The binder covers a patch of the DUF3081 domain-containing protein from Shewanella colwelliana that runs along an exposed β-strand, through a short loop and onto the neighbouring helix. Hydrophobic side chains lie between strand and helix, with charged ones at the rim.

Target sequence: METQIKFTKALLAYSRVTHCGEKTARGYQFNDVEVWADFDGYTCYMQSGGVTLTLLFHGKFLLEYDSRDKLKRFIRQLDKLAH

Starting nanobody (VHH): QVQLVESGGGSVQAGGSLRLSCAASGNTFNIVVMGWFRQAPGKEREGVAALFELLGSTYYADSVKGRFTVSLDNAKNTVYLQMNSLKPEDTALYYCAAHDGGTIYGLDEERTYNYWGQGTQVTVSA

Predicted starting complex, target first:
């Protein structure tokens, strides 16, 4: 369904960090990517280099960043992790 | 800043095709997402299609899937909407929109987009 964001890449990257990463105070970290979830598990977060991806229900997302270069780097890291 | 100019609207019979264009000019180097919205008389504006190439993400409203295709020509800073198999319910004012920084709330969310064109009318007769 094209109205849902295709989160396959993001979900695979999140899963990779939880399985390959080291536990942190709030989640897991693999290389310079940290992931965590809200207490109830409905909202998942991925953060690296000043960029935050929030994964919401129904395939929605929120992506916070302050420069195009940081966003490009973040997206490349997602691609690598989901590979 | 950024100016968006739509073109390609017009009148067509049901089953026909149109191609909308949206040229971006000005400080376009930070544009990351471009998309199309439409507003039919008496209805709220709705997202139609959008493209975020860096993430490999597209959005299409369920009502246009398989019939509409969004694409981008980076060399011309121009986004296109190819509309095939048009129906009378596709009649609307079509707006181009662009996002160049801050927060992306979703490709179908109006608040994602910082810049808007003035719109181009598409009219599909039965």
């Amino acid at each position: 369904m094209e109205t849902q964001i295709k989160f396959t890449k993001a979900l695979l990257a999140y899963s990779r960090v939880t399985h390959c990463g080291e536990k942190t105070a709030r989640g897991y970290q693999f290389n310079d990517v940290e992931v965590w979830a809200d207490f109830d598990g409905y909202t998942c977060y991925m953060q690296s280099g000043g960029v935050t991806l929030t994964l919401l229900f129904h395939g929605k997302f929120l992506l916070e960043y302050d420069s195009r270069d940081k966003l490009k780097r973040f997206i490349r890291q997602l691609d690598k992790l989901a590979h | 800043q950024v100016q968006l100019v739509e073109s390609g609207g017009g009148s067509v019979q049901a089953g026909g095709s149109l191609r909308l264009s949206c040229a971006a000019s000005g400080n376009t180097f930070n544009i990351v997402v471009m998309g199309w919205f439409r507003q039919a008389p008496g209805k709220e504006r709705e997202g139609v299609a959008a493209l975020f190439e860096l993430l490999g993400s597209t959005y299409y409203a369920d009502s246009v899937k398989g019939r509409f295709t969004v694409s981008l020509d980076n060399a011309k800073n121009t986004v296109y909407l190819q509309m095939n198999s048009l129906k009378p319910e596709d009649t609307a004012l079509y707006y181009c929109a662009a996002h160049d920084g801050g927060t992306i709330y979703g490709l179908d969310e109006e608040r994602t987009y910082n810049y808007w064109g003035q719109g181009t009318q598409v009219t599909v007769s039965a």

All structures and outcomes here are computational predictions, and none comes from an assay. Numbering is sequential along each chain and follows no antibody scheme.

At the start, Ile104 in the binder's CDR3 rests against target Phe61, Leu63 and Tyr65, and the CDR3 backbone hydrogen-bonds to Leu63 and Tyr65. In CDR2, Phe52, Leu54 and Leu55 cover target Leu63, Leu71, Lys72 and Ile75, while CDR1 reaches target Arg68. Each design below modifies the best one so far, which I call the working design.

Of the starting nanobody and its Phe29→Tyr + His99→Gln variant, the better predicted binder is the variant. Phe29 in CDR1 only grazes target Arg68, whereas Tyr29 makes a backbone hydrogen bond with Arg68 and a further hydrogen bond to target Asp69. In CDR3, Gln99 gives up the histidine's bond to target Tyr65, though binder Gly102 adds one to that residue and Gly106 bonds to the backbone of target Phe61. A hydroxyl beside a carboxylate is a plausible gain, but the two substitutions cannot be credited separately. Both enter the working design.

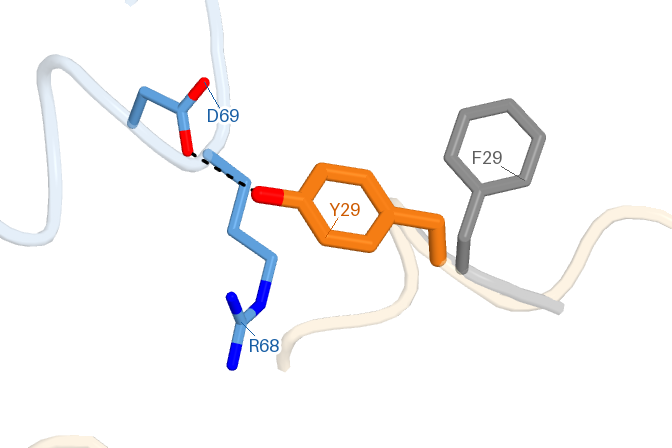
Phe29→Tyr beside target Arg68 and Asp69, with the old side chain gray, the new one orange and target residues blue. Only one of the repeated predictions is pictured each time, with dashes for its possible hydrogen bonds; the text follows the consensus of the predictions, so the two can differ.

When Val32→Trp + Leu54→Met is introduced, predicted binding is greatly weakened, and no reliable pose emerges. Val32 in CDR1 normally lies against target Arg68 and Leu71, and Leu54 covers those two plus Lys72 and Ile75. Tryptophan may be too bulky for this shared space, though the flexible methionine could also contribute.

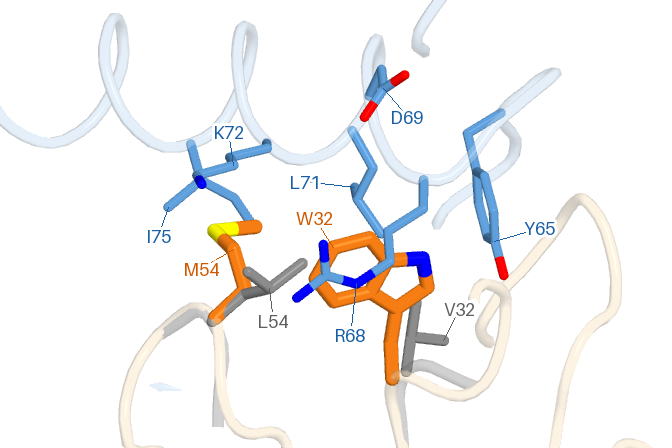
Val32→Trp + Leu54→Met laid onto the earlier pose, near target Tyr65, Arg68, Leu71, Lys72 and Ile75.

Following Ile31→Thr, the target is expected to be bound less well than by the working design. Either residue at this CDR1 position only brushes target Arg68, so direct contacts don't explain the drop. The effect may be indirect, since neighbouring Val32 trades target Leu71 for Tyr65.

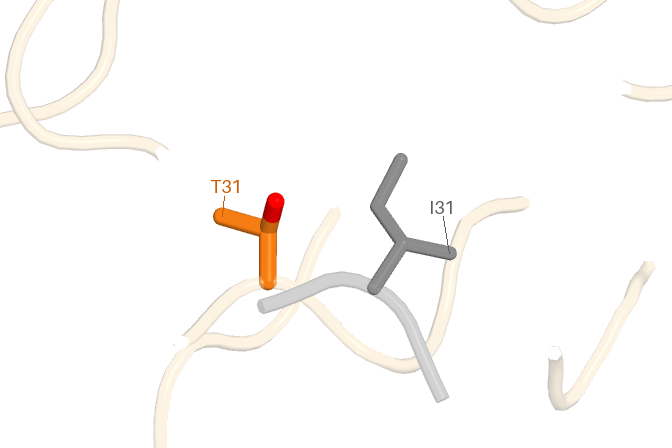
Ile31→Thr, with no target residue close enough to be drawn.

Between the working design and Tyr29→Phe + Leu54→Ala, the prediction favors the working design by a wide margin. Phenylalanine loses both hydrogen bonds to target Arg68 and Asp69, and alanine hardly reaches the helix that leucine covered. The pose shifts, and a new salt bridge from binder Glu53 to target Arg68 apparently cannot make up the difference.

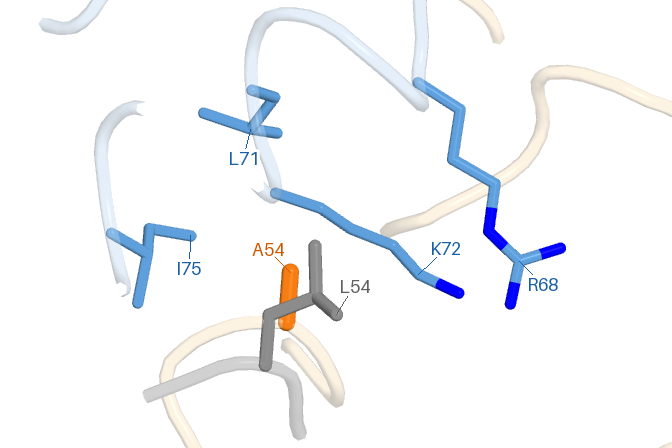
Leu54→Ala facing target Arg68, Leu71, Lys72 and Ile75.

With Tyr29→Trp + Leu55→Ser, modelled binding is much weaker. Tryptophan retains neither of tyrosine's hydrogen bonds and merely skims target Arg68. Leu55 sits against target Ile5 and Ile75, where the small, polar serine finds no lasting contact. The pose moves here too, and either loss could be responsible.

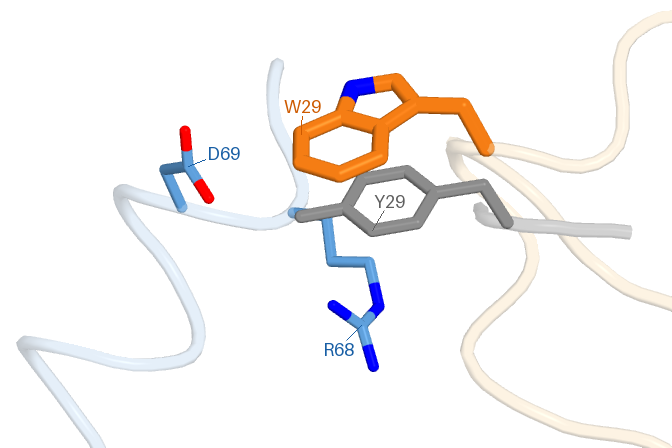
Tyr29→Trp beside target Arg68 and Asp69.

After Ile104→Val, the target is predicted to be held less tightly. Valine keeps the backbone bond to target Leu63 but loses the packing against Phe61, Leu63 and Tyr65, and the binder shifts. Removing a single carbon costs all of that, which suggests this hydrophobic site needs a side chain with enough reach.

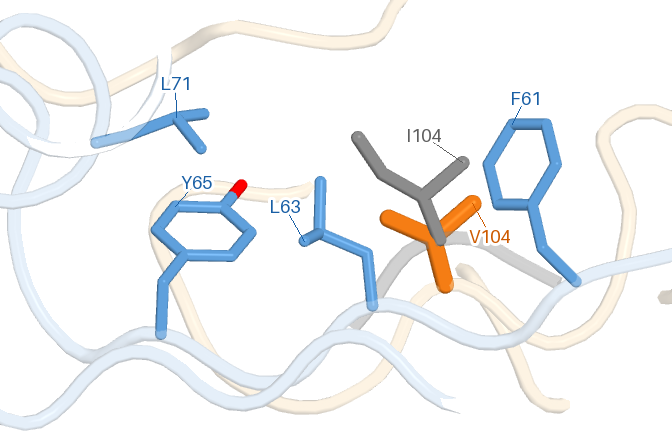
Ile104→Val among target Phe61, Leu63, Tyr65 and Leu71.

Set against Gly102→Val, the working design is by far the better predicted binder. Gly102 makes two hydrogen bonds to target Tyr65 through its backbone, while the valine variant has no dependable pose. A branched side chain may crowd this close approach or resist a backbone shape that glycine adopts easily.

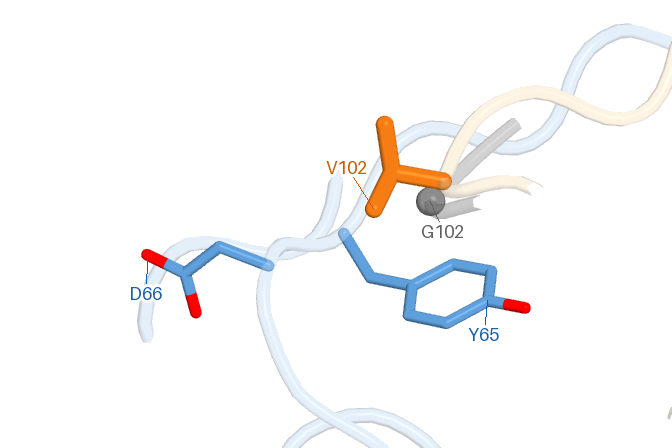
Gly102→Val near target Tyr65 and Asp66.

Introducing Gly102→Ile + Thr103→Ser sharply weakens computed binding. Ile102 keeps one of the two bonds to target Tyr65, and serine, like threonine, sits loosely along the target strand. Further along CDR3, Gly106 and Leu107 lose hold of target Phe61 and Tyr105 leaves target Leu56. A side chain at 102 can therefore fit, but perhaps only by disturbing the loop, and the serine's share is unknown.

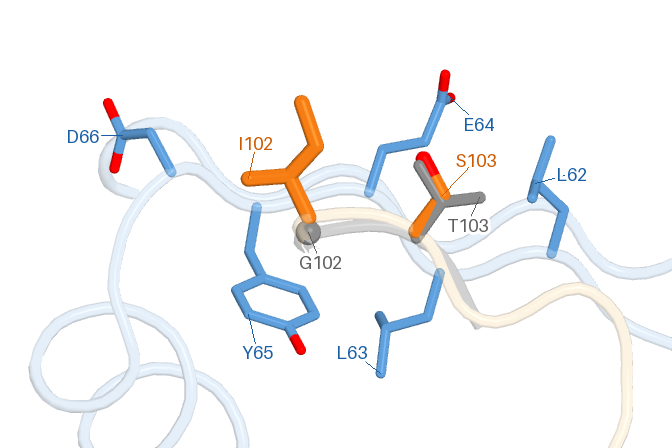
Gly102→Ile + Thr103→Ser along target Leu62, Leu63, Glu64, Tyr65 and Asp66.

Following Leu54→Ile + Gly102→Tyr, the target should be bound far less well, according to a prediction that yields no trustworthy pose. Losing the glycine beside target Tyr65 could be enough, given the valine result. Isoleucine also branches closer to the backbone than leucine and may fit the target helix differently.

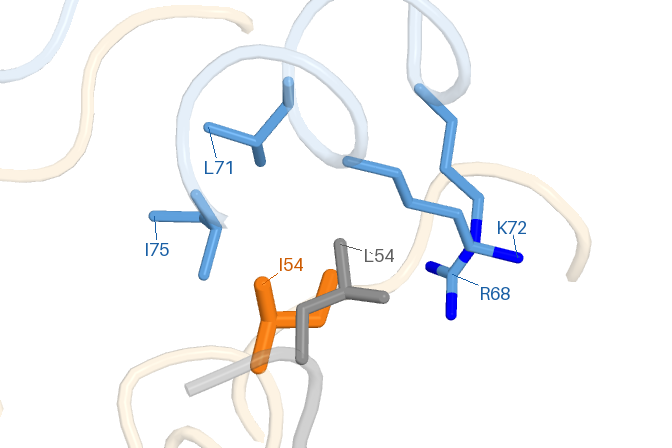
Leu54→Ile facing target Arg68, Leu71, Lys72 and Ile75.

Of the working design and Asn30→Tyr + Phe52→Arg, the former is predicted to bind much better, and the variant cannot be placed with confidence. Phe52 lies on target Leu63, Leu71 and Ile75, a greasy surface that should suit a charged arginine poorly. Asn30 in CDR1 has only slight contact with target Arg68, but a large ring there may also be disruptive.

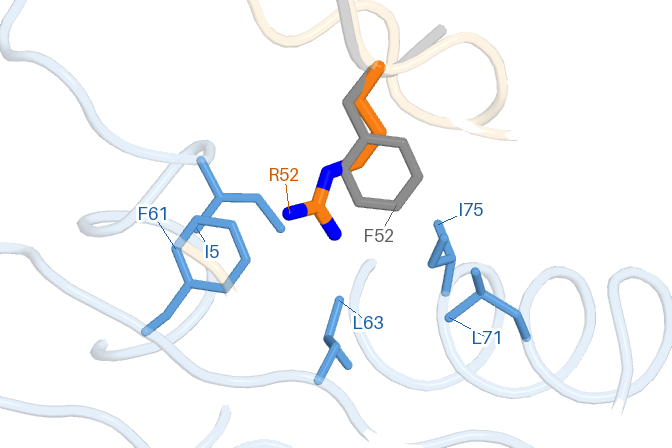
Phe52→Arg laid onto the earlier pose, among target Ile5, Phe61, Leu63, Leu71 and Ile75.

When Tyr59→Glu + Tyr105→Val goes in, expected binding falls steeply, again without a credible pose. Tyr59 in CDR2 leans on target Thr3, and Tyr105 in CDR3 on target Leu56 and Leu62. Both broad rings give way to smaller side chains, so lost packing is a reasonable guess.

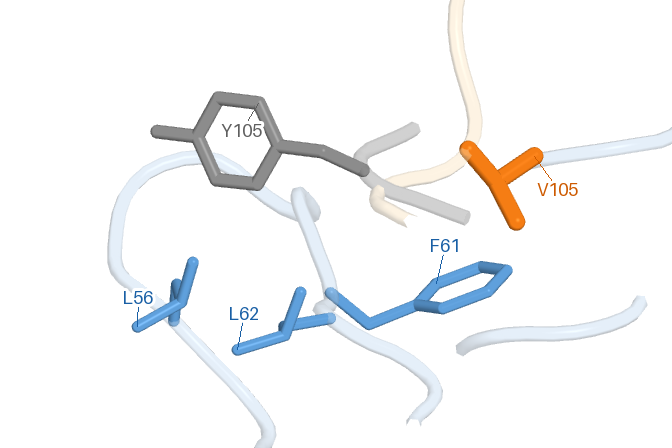
Tyr105→Val near target Leu56, Phe61 and Leu62.

After Gly56→Asp + Gly106→Arg, the target is predicted to be bound about as well as before. Binder Gly56 in CDR2 only grazes target Lys6, and Gly106 has a backbone bond to target Phe61. Neither new residue makes a steady contact, so the charges probably face solvent, and CDR1 gains contacts that may offset losses elsewhere. The pair is not carried forward.

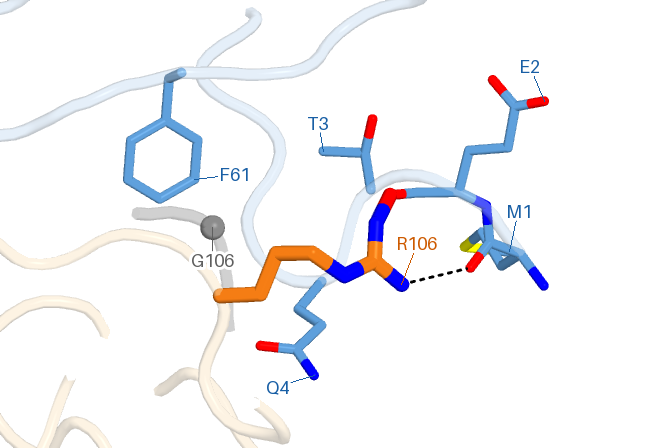
Gly106→Arg near target Met1, Glu2, Thr3, Gln4 and Phe61.

Compared with Asn30→Arg, the working design is the far stronger predicted binder, and the variant settles into no convincing pose. Asparagine's light touch on target Arg68 gives little warning of this. A long, positive side chain might repel that arginine or simply lack room, and crowding would also fit the earlier tyrosine variant.

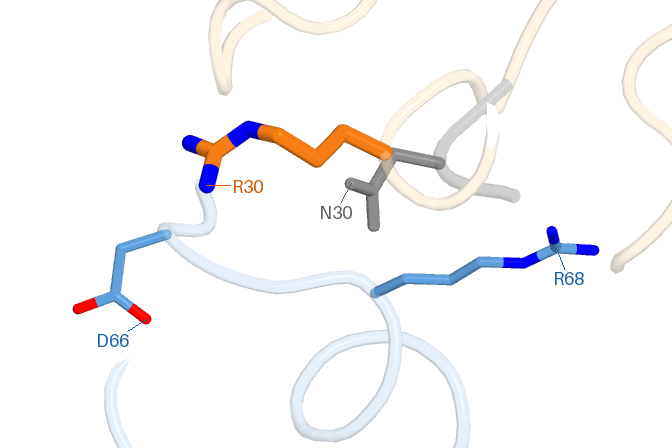
Asn30→Arg near target Asp66 and Arg68.

With Gln99→Leu, predicted binding improves. Glutamine has no stable contact, whereas leucine packs against target Tyr65 and makes a backbone hydrogen bond with it. A nonpolar partner probably suits that aromatic ring. Binder Asn30 also engages target Tyr65 and Ser67, although Phe52 loses target Ile75 and Ile104 loses target Phe61. Leu99 joins the working design.

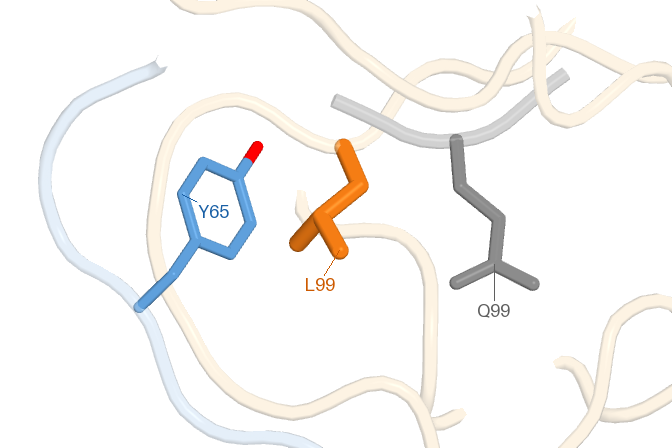
Gln99→Leu beside target Tyr65.

Following Tyr29→Phe + Ser57→Ala, the target is expected to be bound much less well than by this updated design. Phenylalanine gives up the packing on target Arg68 and Asp69, along with the hydrogen bond to Asp69. Position 57 in CDR2 goes from no steady contact to a faint one with target Thr3, so the missing tyrosine hydroxyl is the likelier cause, though it is not tested alone.

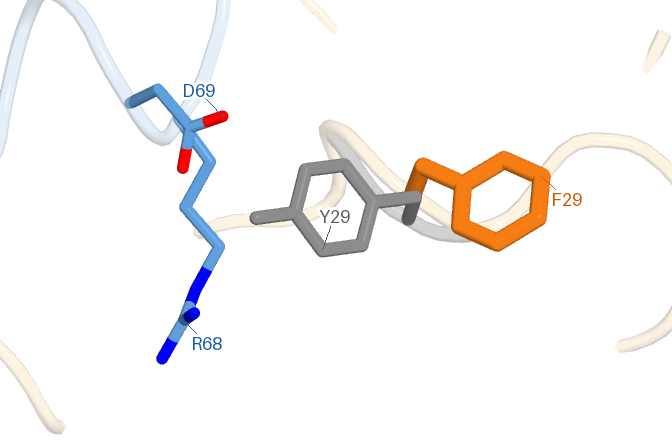
Tyr29→Phe beside target Arg68 and Asp69.

Between the working design and Leu54→Asp + Asp100→Trp, the working design is predicted to bind far better. Asp54 forms a salt bridge with target Arg68 and still touches Lys72, but it no longer packs on Leu71. In CDR3, Asp100 is only just in reach of target Tyr65, and tryptophan finds no partner. The salt bridge may not repay the lost hydrophobic cover, or the tryptophan may upset the loop.

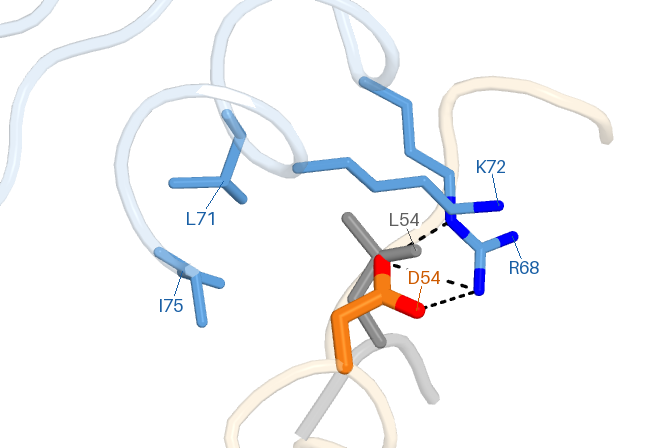
Leu54→Asp facing target Arg68, Leu71, Lys72 and Ile75.

When Leu55→Val + Ile104→Phe is introduced, modelled binding improves. Valine preserves the contact with target Ile75. Phe104 keeps the packing and backbone bond with target Leu63 and regains target Phe61. Better filling by the ring would agree with the earlier Ile104→Val result, but Val55 may contribute too. Both are kept.

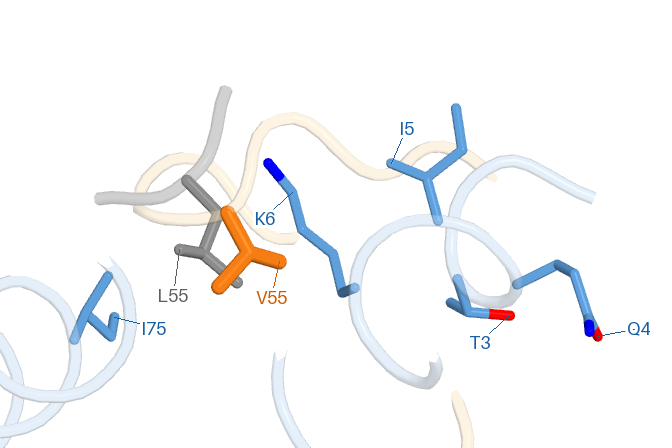
Leu55→Val near target Thr3, Gln4, Ile5, Lys6 and Ile75.

That design is the best overall. It differs from the start by Phe29→Tyr + Leu55→Val + His99→Leu + Ile104→Phe, has a confidently modelled interface and is predicted to bind far better.

Final sequence: QVQLVESGGGSVQAGGSLRLSCAASGNTYNIVVMGWFRQAPGKEREGVAALFELVGSTYYADSVKGRFTVSLDNAKNTVYLQMNSLKPEDTALYYCAALDGGTFYGLDEERTYNYWGQGTQVTVSA

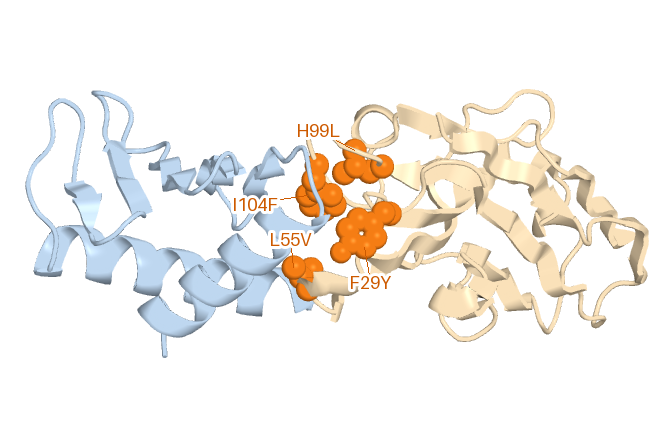
The final complex, with the target pale blue, the binder pale orange and side chains that differ from the start as orange spheres.

For this target, the predictions favor a CDR3 that pairs its backbone with target Leu63 and Tyr65, with glycine at binder position 102. They favor leucine at 99 against target Tyr65, a large hydrophobe such as phenylalanine at 104 against target Phe61 and Leu63, and tyrosine at 105 over target Leu62. On the helix, they favor nonpolar cover of target Leu71 and Ile75 by binder Val32, Phe52, Leu54 and Val55. At the charged rim, they favor tyrosine at 29 bonding to target Asp69, with Asn30 and Ile31 retained.

The clearest things to avoid, each predicted to hurt on its own, are arginine at binder position 30, threonine at 31, and valine at 102 or 104. Designs with more bulk at 32, charge at 52 or 54, a polar residue at 55 or no tyrosine at 29 also fare poorly in the predictions, though that evidence comes only from paired substitutions.